# Reshaping a nanobody's interface with SecB

The starting design was a 114-residue nanobody set against the preprotein translocase subunit SecB from unclassified Candidatus Altiarchaeales.

Target sequence: MPVINVRITNINGNRNEKAKIKDNIEIKSNFRIVSTKMEKDNSGENLLRVNFSFDVQYNPSVGDIELKGYLLYKSPDLNKLVKESDDKITLEPDIIKEISTVILRESLLESSMIARKLRLPVPIRLPEITAKFQATEFAKAS

Starting nanobody: QVQLVESGGGLVQAGGSLRLSCAASGSTSNIILMGWYRQAPGKQRELVAAITYQSSTYYADSVKGRFTLSRDNAKNTVYLQMNSLKPEDTAVYYCNVFQFDDYWGQGTQVTVSS

This is the structural model for those sequences.
């Protein structure tokens, strides 16, 4: 698997107990690739370190969650997917898709757990049951 | 679900210009990439240009310096300015949005005549 060692290294969460909660809380989430660096593993093979942040804002001024972390990316094709110059690293779209997907999935899961602890709505859309059910008989316990 | 609305294709002479636009609507939170692919007859669909949430751009080598991708974040819209068009740019151009999965527009024909 190309992505290894996904780590959340900092968690900050706040709920404004003085906020007047209305029917609608606006939830905005954003991720950011903060920096990247080419590194070597213990075997001397190249890998890409990706530092990221993720935040959730609960508007208006209801609360917020911030996560920081990193992941390591290792692929036999790394030299083709990453172009390094004097002052920047350029990533091919396929590697951006893969890395960003992992960041979003891990961050949405972690922030959902934190949101529950703070009594904030989870920042993901949960499934709903929309089918109509007929009455269902169950055996009586003895 | 993301819906894409494309516009701006057409017929143009070599050396001319066209501007494509693509507006995304629906569940547009956490869009990772927006951009354009193209498919010429008998060829596979290829990436032309893409722009990230952080506004970093990527261009295929065949279009660098001639095409410019930009976006309007308030409207979830991307624009592809195509200058110095060549007959080999003739293709169906597809808007693409990546949000955990790929979403595609219906395609717009660009034809560059000699």
């Amino acid at each position: 698997m190309p992505v290894i060692n996904v780590r959340i290294t900092n968690i900050n969460g706040n709920r404004n107990e003085k906020a007047k909660i209305k029917d609608n809380i606006e939830i905005k989430s954003n991720f950011r690739i903060v920096s990247t660096k080419m590194e070597k593993d213990n075997s001397g093979e190249n890998l890409l370190r990706v530092n990221f942040s993720f935040d959730v804002q609960y508007n208006p001024s209801v609360g917020d969650i911030e996560l920081k972390g990193y992941l390591l990316y290792k692929s036999p094709d790394l030299n083709k997917l990453v172009k390094e110059s004097d002052d920047k690293i350029t990533l091919e779209p396929d590697i951006i898709k893969e890395i960003s997907t992992v960041i979003l999935r891990e961050s949405l899961l972690e922030s959902s757990m934190i949101a529950r602890k703070l009594r904030l709505p989870v920042p993901i859309r949960l499934p709903e049951i929309t089918a109509k059910f007929q009455a269902t008989e169950f055996a009586k316990a003895s | 679900q993301v819906q894409l609305v494309e516009s701006g294709g057409g017929l143009v002479q070599a050396g001319g210009s066209l501007r494509l636009s693509c507006a995304a609507s629906g569940s547009t939170s956490n869009i990772i990439l927006m951009g354009w692919y193209r498919q010429a007859p008998g060829k596979q669909r290829e990436l032309v240009a893409a722009i990230t949430y952080q506004s970093s751009t990527y261009y295929a080598d065949s279009v660098k310096g001639r095409f410019t991708l930009s976006r309007d974040n308030a409207k979830n819209t991307v624009y592809l300015q195509m200058n110095s068009l060549k007959p080999e740019d003739t293709a169906v151009y597809y808007c693409n949005v990546f949000q955990f999965d790929d979403y595609w527009g219906q395609g717009t024909q660009v034809t560059v005549s000699s």

Every structure and binding effect here was computed rather than measured, and is at best a plausible estimate. Residues are numbered sequentially along each chain, not by an antibody scheme.

The nanobody lay across a target helix, spanning P93 to L108, and a strand, spanning S29 to I33. Its CDR1 loop bridged the two, with I32 against target F31, S100 and L104. CDR2 reached both the strand and the start of the helix, where framework residue L47 also met target P93. CDR3 followed the helix, its D102 forming a salt bridge with target K97.

## 1. I32->F and Y53->Q

Given I32->F in CDR1 and Y53->Q in CDR2, the model expected greatly diminished binding. I32 had nestled between strand and helix, while Y53 only grazed target N30 and F31. The variant could not be placed reliably. A phenyl ring may have been too bulky at position 32, but the two effects could not be separated.

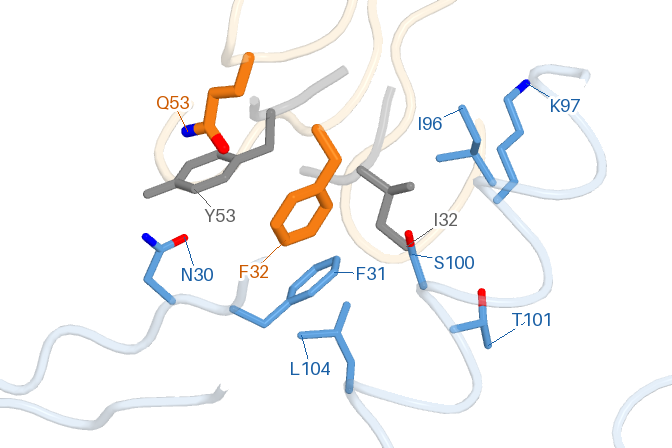
I32->F and Y53->Q near target N30, F31, S100 and L104, with old side chains gray, new ones orange and target residues blue. Dashes in these pictures mark polar contacts in a single prediction; a bond that most other predictions lack is treated as absent in the text.

## 2. N30->G and Y58->H

The verdict on N30->G with Y58->H was much poorer predicted binding. Binder N30 had hydrogen-bonded to target S29 and touched L104, while Y58 had hydrogen-bonded to target E92 and rested against E92 and P93. No dependable pose emerged. Glycine removes a side chain and histidine offers a smaller ring, so either could have cost contact.

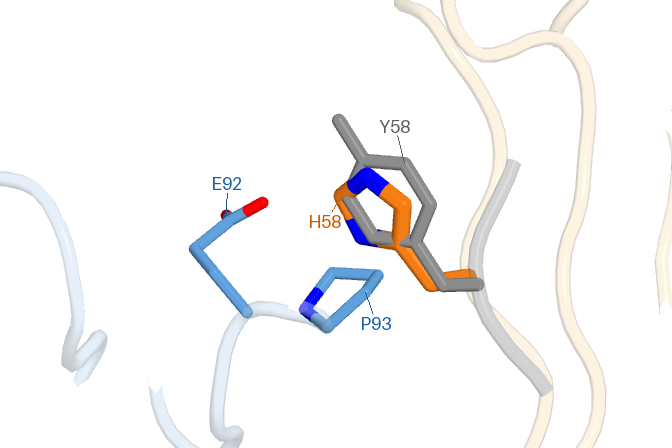
Y58->H beside target E92 and P93.

## 3. Y58->N

The Y58->N variant was predicted to bind far worse than the starting design, and its position on the target was uncertain. Asparagine can form hydrogen bonds, but it lacks the reach and flat face of tyrosine. This suggested that the ring lying against target P93 mattered.

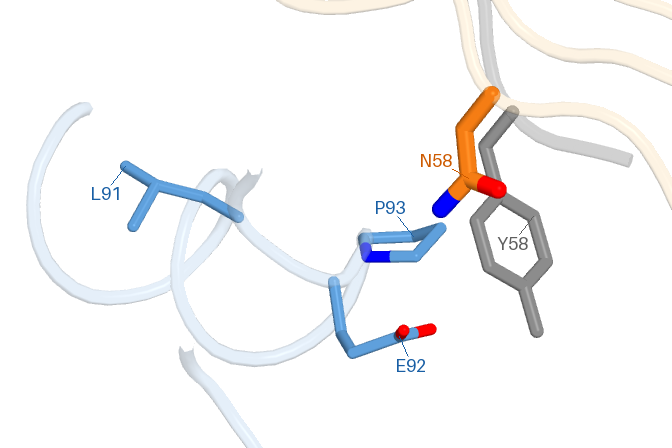
Y58->N beside target L91, E92 and P93.

## 4. F98->T

With F98->T in CDR3, the modelled complex seemed more loosely bound. F98 had leaned on target K97, whose long hydrocarbon stem makes a good surface for a ring. Threonine was perhaps too short to cover it, although no trustworthy arrangement was available to show this.

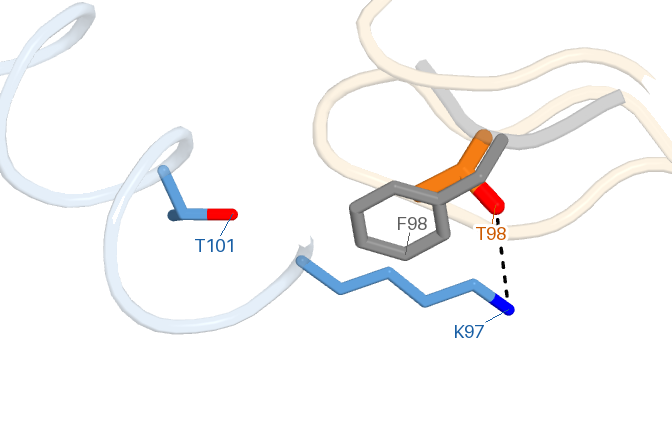
F98->T near target K97 and T101.

## 5. A50->V and F100->I

When A50->V and F100->I were introduced, predicted binding weakened. A50 had made no consistent target contact, whereas F100 had covered T101 and L104 on the target helix. The variant's placement was unresolved. Losing the ring could have thinned that packing, or valine could have crowded neighbouring binder residues.

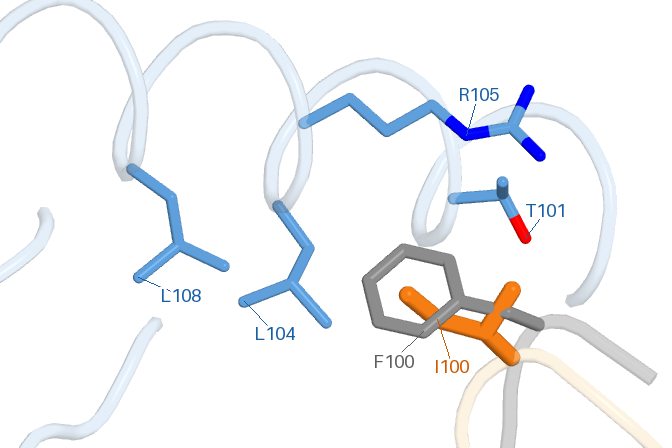
F100->I near target T101, L104, R105 and L108.

## 6. L33->I

With L33->I in CDR1, the binder was expected to grip the target far less well. L33 had fitted against target P93, I96 and K97, and its isomer yielded no convincing complex. Isoleucine is similarly hydrophobic but branches closer to the backbone, so shape probably mattered here.

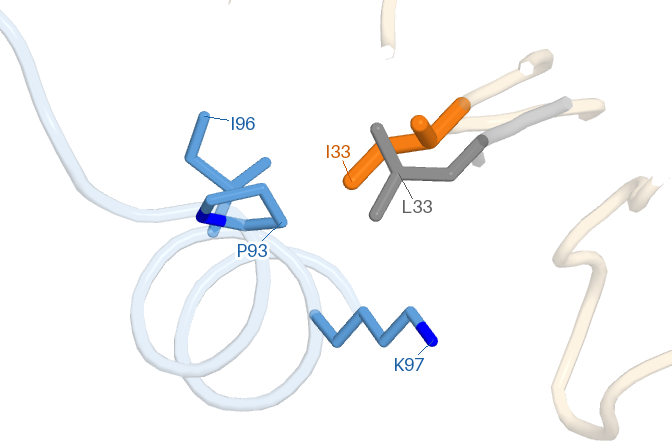
L33->I beside target P93, I96 and K97.

## 7. Y58->H and F98->E

Given Y58->H and F98->E, the model expected diminished binding. The pair replaced the rings that had met target E92, P93 and K97. Glutamate might in principle pair with K97, but the binder found no clear seat that would support such a bridge. Neither substitution could be blamed alone.

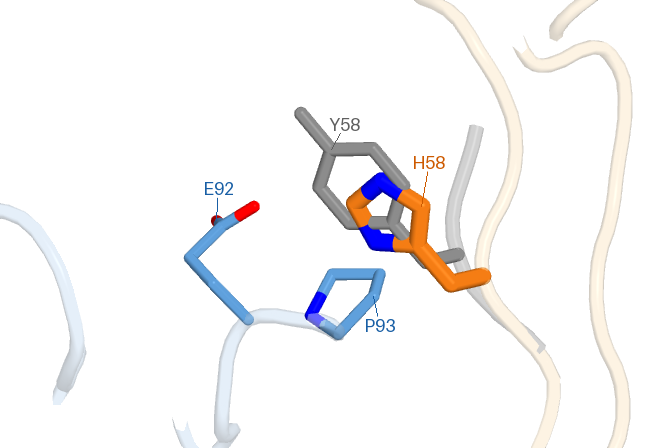
Y58->H next to target E92 and P93.

## 8. L33->G and T52->R

For L33->G with T52->R, the result was much poorer computed binding. Both original residues had touched target I96, and the variant had no well-defined pose. Glycine presumably surrendered the leucine's packing, while arginine may have brought unwelcome bulk and positive charge near target K97.

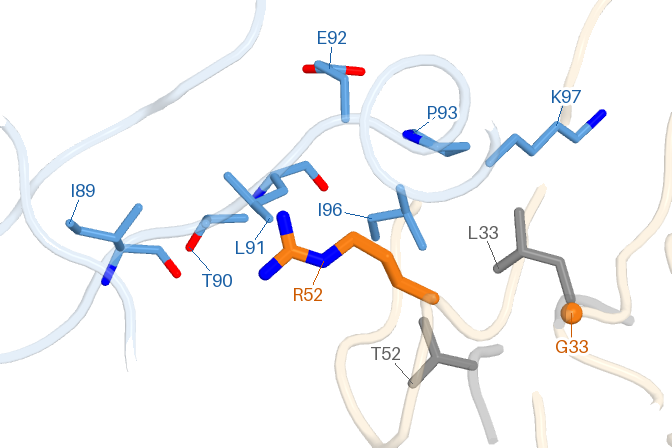
T52->R and L33->G, laid onto the earlier design's pose, near target E92, P93, I96 and K97.

## 9. F98->I

The F98->I variant was predicted to bind far worse than the starting design, still the best design so far. Its contacts could not be assigned with confidence. Since neither isoleucine nor threonine could stand in for F98, target K97 seemed to favor an aromatic face over hydrophobicity alone. The contacts did not explain why isoleucine cost more.

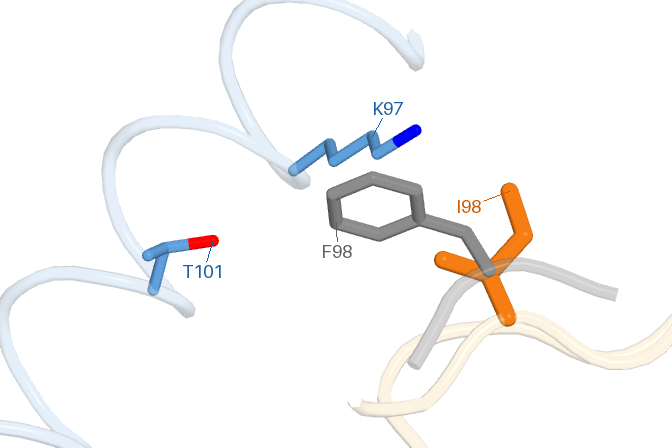
F98->I near target K97 and T101.

## 10. N30->F

With N30->F in CDR1, the modelled complex seemed more tightly bound. The binder lost its hydrogen bond to target S29, but the new ring packed against that serine, retained target L104 and reached L108. These leucines sit one helical turn apart, forming a nonpolar patch that probably suited phenylalanine better than a small amide. This variant became the best design so far.

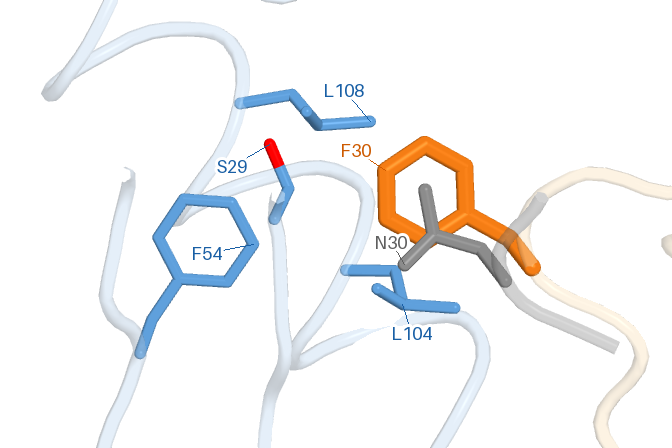
N30->F among target S29, F54, L104 and L108.

## 11. Q54->W and T57->I

When Q54->W and T57->I were added to that design's CDR2, predicted binding improved. Q54 had touched target R32 and I33 and hydrogen-bonded to the I33 backbone. W54 instead lay against target F31 and I33, nonpolar partners suited to an indole ring. Position 57 made no lasting contact before or after, though neither substitution was tried alone.

Elsewhere, binder F30 gained target F31 and F54, and binder Y53 formed a hydrogen bond to target N30. Y58 lost both its packing and its hydrogen bond with target E92, suggesting that these were dispensable. Both substitutions were carried forward with N30->F.

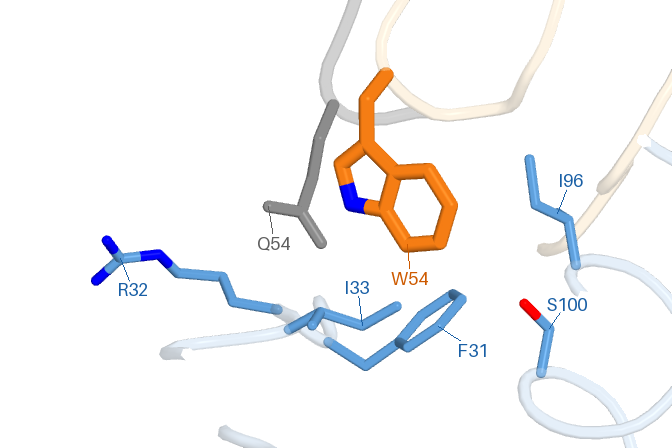
Q54->W near target F31, R32 and I33.

## 12. Y58->R

With Y58->R, the binder was expected to grip less well than the best design so far. Arginine formed a salt bridge with target E92 but gave up the tyrosine's packing on P93. Binder L47 also lost target P93, and F30 lost target F31. The charge pair apparently did not repay the lost packing, perhaps because water competes for surface charges.

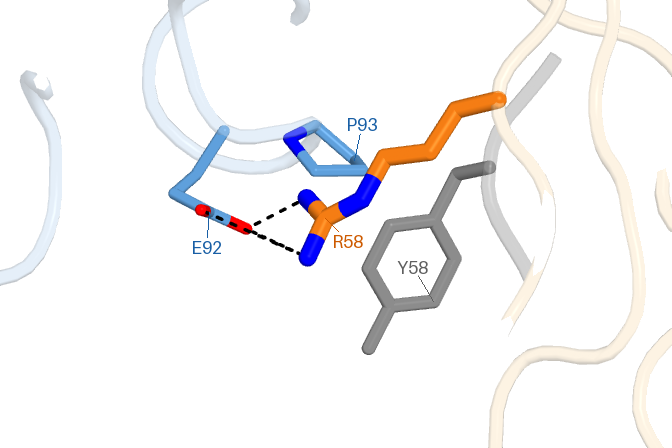
Y58->R beside target E92 and P93.

## 13. Y53->R

Given Y53->R, the model expected sharply diminished binding. Y53 had both hydrogen-bonded to target N30 and rested on F31, whereas arginine merely brushed target S29, N30 and F31. Binder F30 also lost target F31. A flexible, charged chain seemed a poor replacement for a flat ring along this strand.

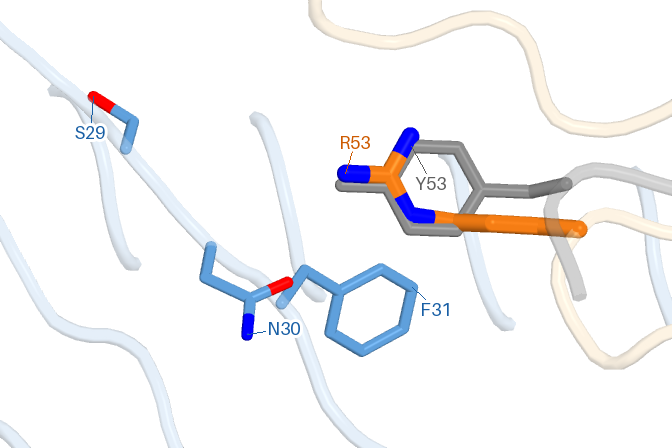
Y53->R near target S29, N30 and F31.

## 14. Y53->N

The verdict on Y53->N was poorer predicted binding. Asparagine traded the tyrosine's contacts for a hydrogen bond to the backbone of target F31. Binder L33 and T52 gained target I96, and W54 gained target R32, but F30 lost target F31 and F54. The new contacts apparently fell short of replacing the aromatic packing.

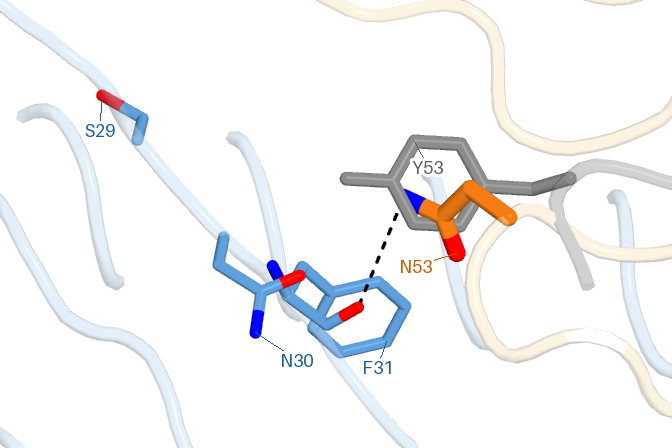
Y53->N near target S29, N30 and F31.

## 15. Y53->N and D101->A

The variant combining Y53->N with D101->A was predicted to bind far worse than the best design so far. N53 again bonded to the backbone of target F31, and binder F30 again lost F31. Meanwhile L33 and W54 gained target I96, and Y58 regained packing on target E92. Comparison with Y53->N alone implicated D101->A in the larger loss, but position 101 had no regular target contact in either form, leaving the cause unexplained.

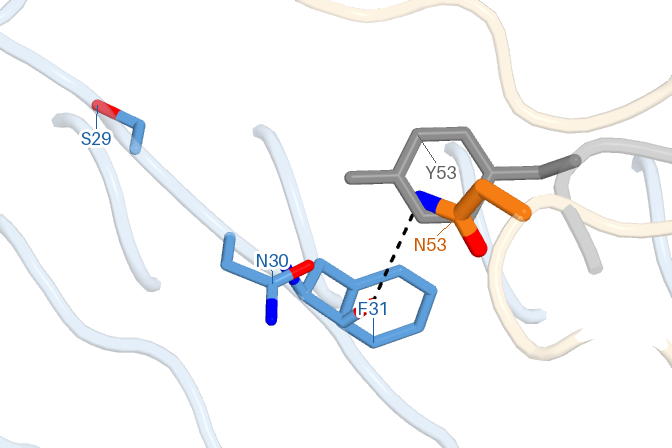
Y53->N alongside target S29, N30 and F31.

## 16. Y53->A

With Y53->A, the modelled complex seemed much more loosely bound. Alanine kept no steady hold on the target, binder F30 lost target F31, and F100 lost target T101. Every replacement of Y53 in this design had separated F30 from F31, suggesting that the tyrosine also helped position CDR1.

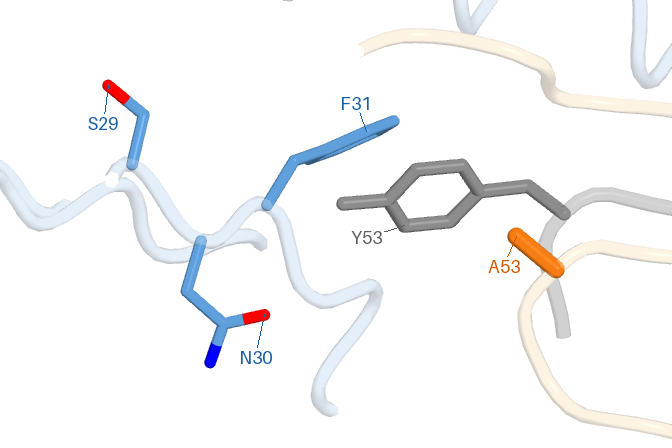
Y53->A near target S29, N30 and F31.

## The resulting design and the target's preferences

The best design overall was variant 11, carrying N30->F, Q54->W and T57->I. It was predicted to bind far better than the starting design, with moderate confidence in the modelled interface.

Final sequence: QVQLVESGGGLVQAGGSLRLSCAASGSTSFIILMGWYRQAPGKQRELVAAITYWSSIYYADSVKGRFTLSRDNAKNTVYLQMNSLKPEDTAVYYCNVFQFDDYWGQGTQVTVSS

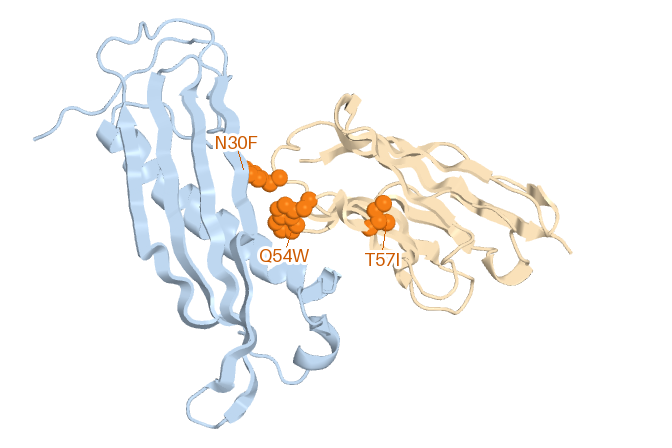
The whole final complex, with the target pale blue, the binder pale orange and the side chains changed by N30->F, Q54->W and T57->I as orange spheres.

The predictions favored broad nonpolar coverage where the target's strand meets its helix. Binder F30 spanned target S29, F31, F54, L104 and L108, and I32 lay against F31, I96, S100 and L104. Position 53 did best with tyrosine, which combined packing on target F31 with a hydrogen bond to target N30. W54 extended the coverage along the strand, although its benefit was never separated from that of I57.

Along the helix, the predictions favored keeping leucine at 33 against target P93 and K97, tyrosine at 58 against P93, and phenylalanine at 98 against K97. Binder F100 covered target T101, L104 and R105, but was changed only in a pair. The L47 contact with P93 and the D102 salt bridge with K97 persisted, their importance untested.

The predictions argued against shrinking the rings at 53, 58 and 98, assuming that isoleucine can replace another hydrophobic residue, or trading a tyrosine's packing for a lone salt bridge or hydrogen bond.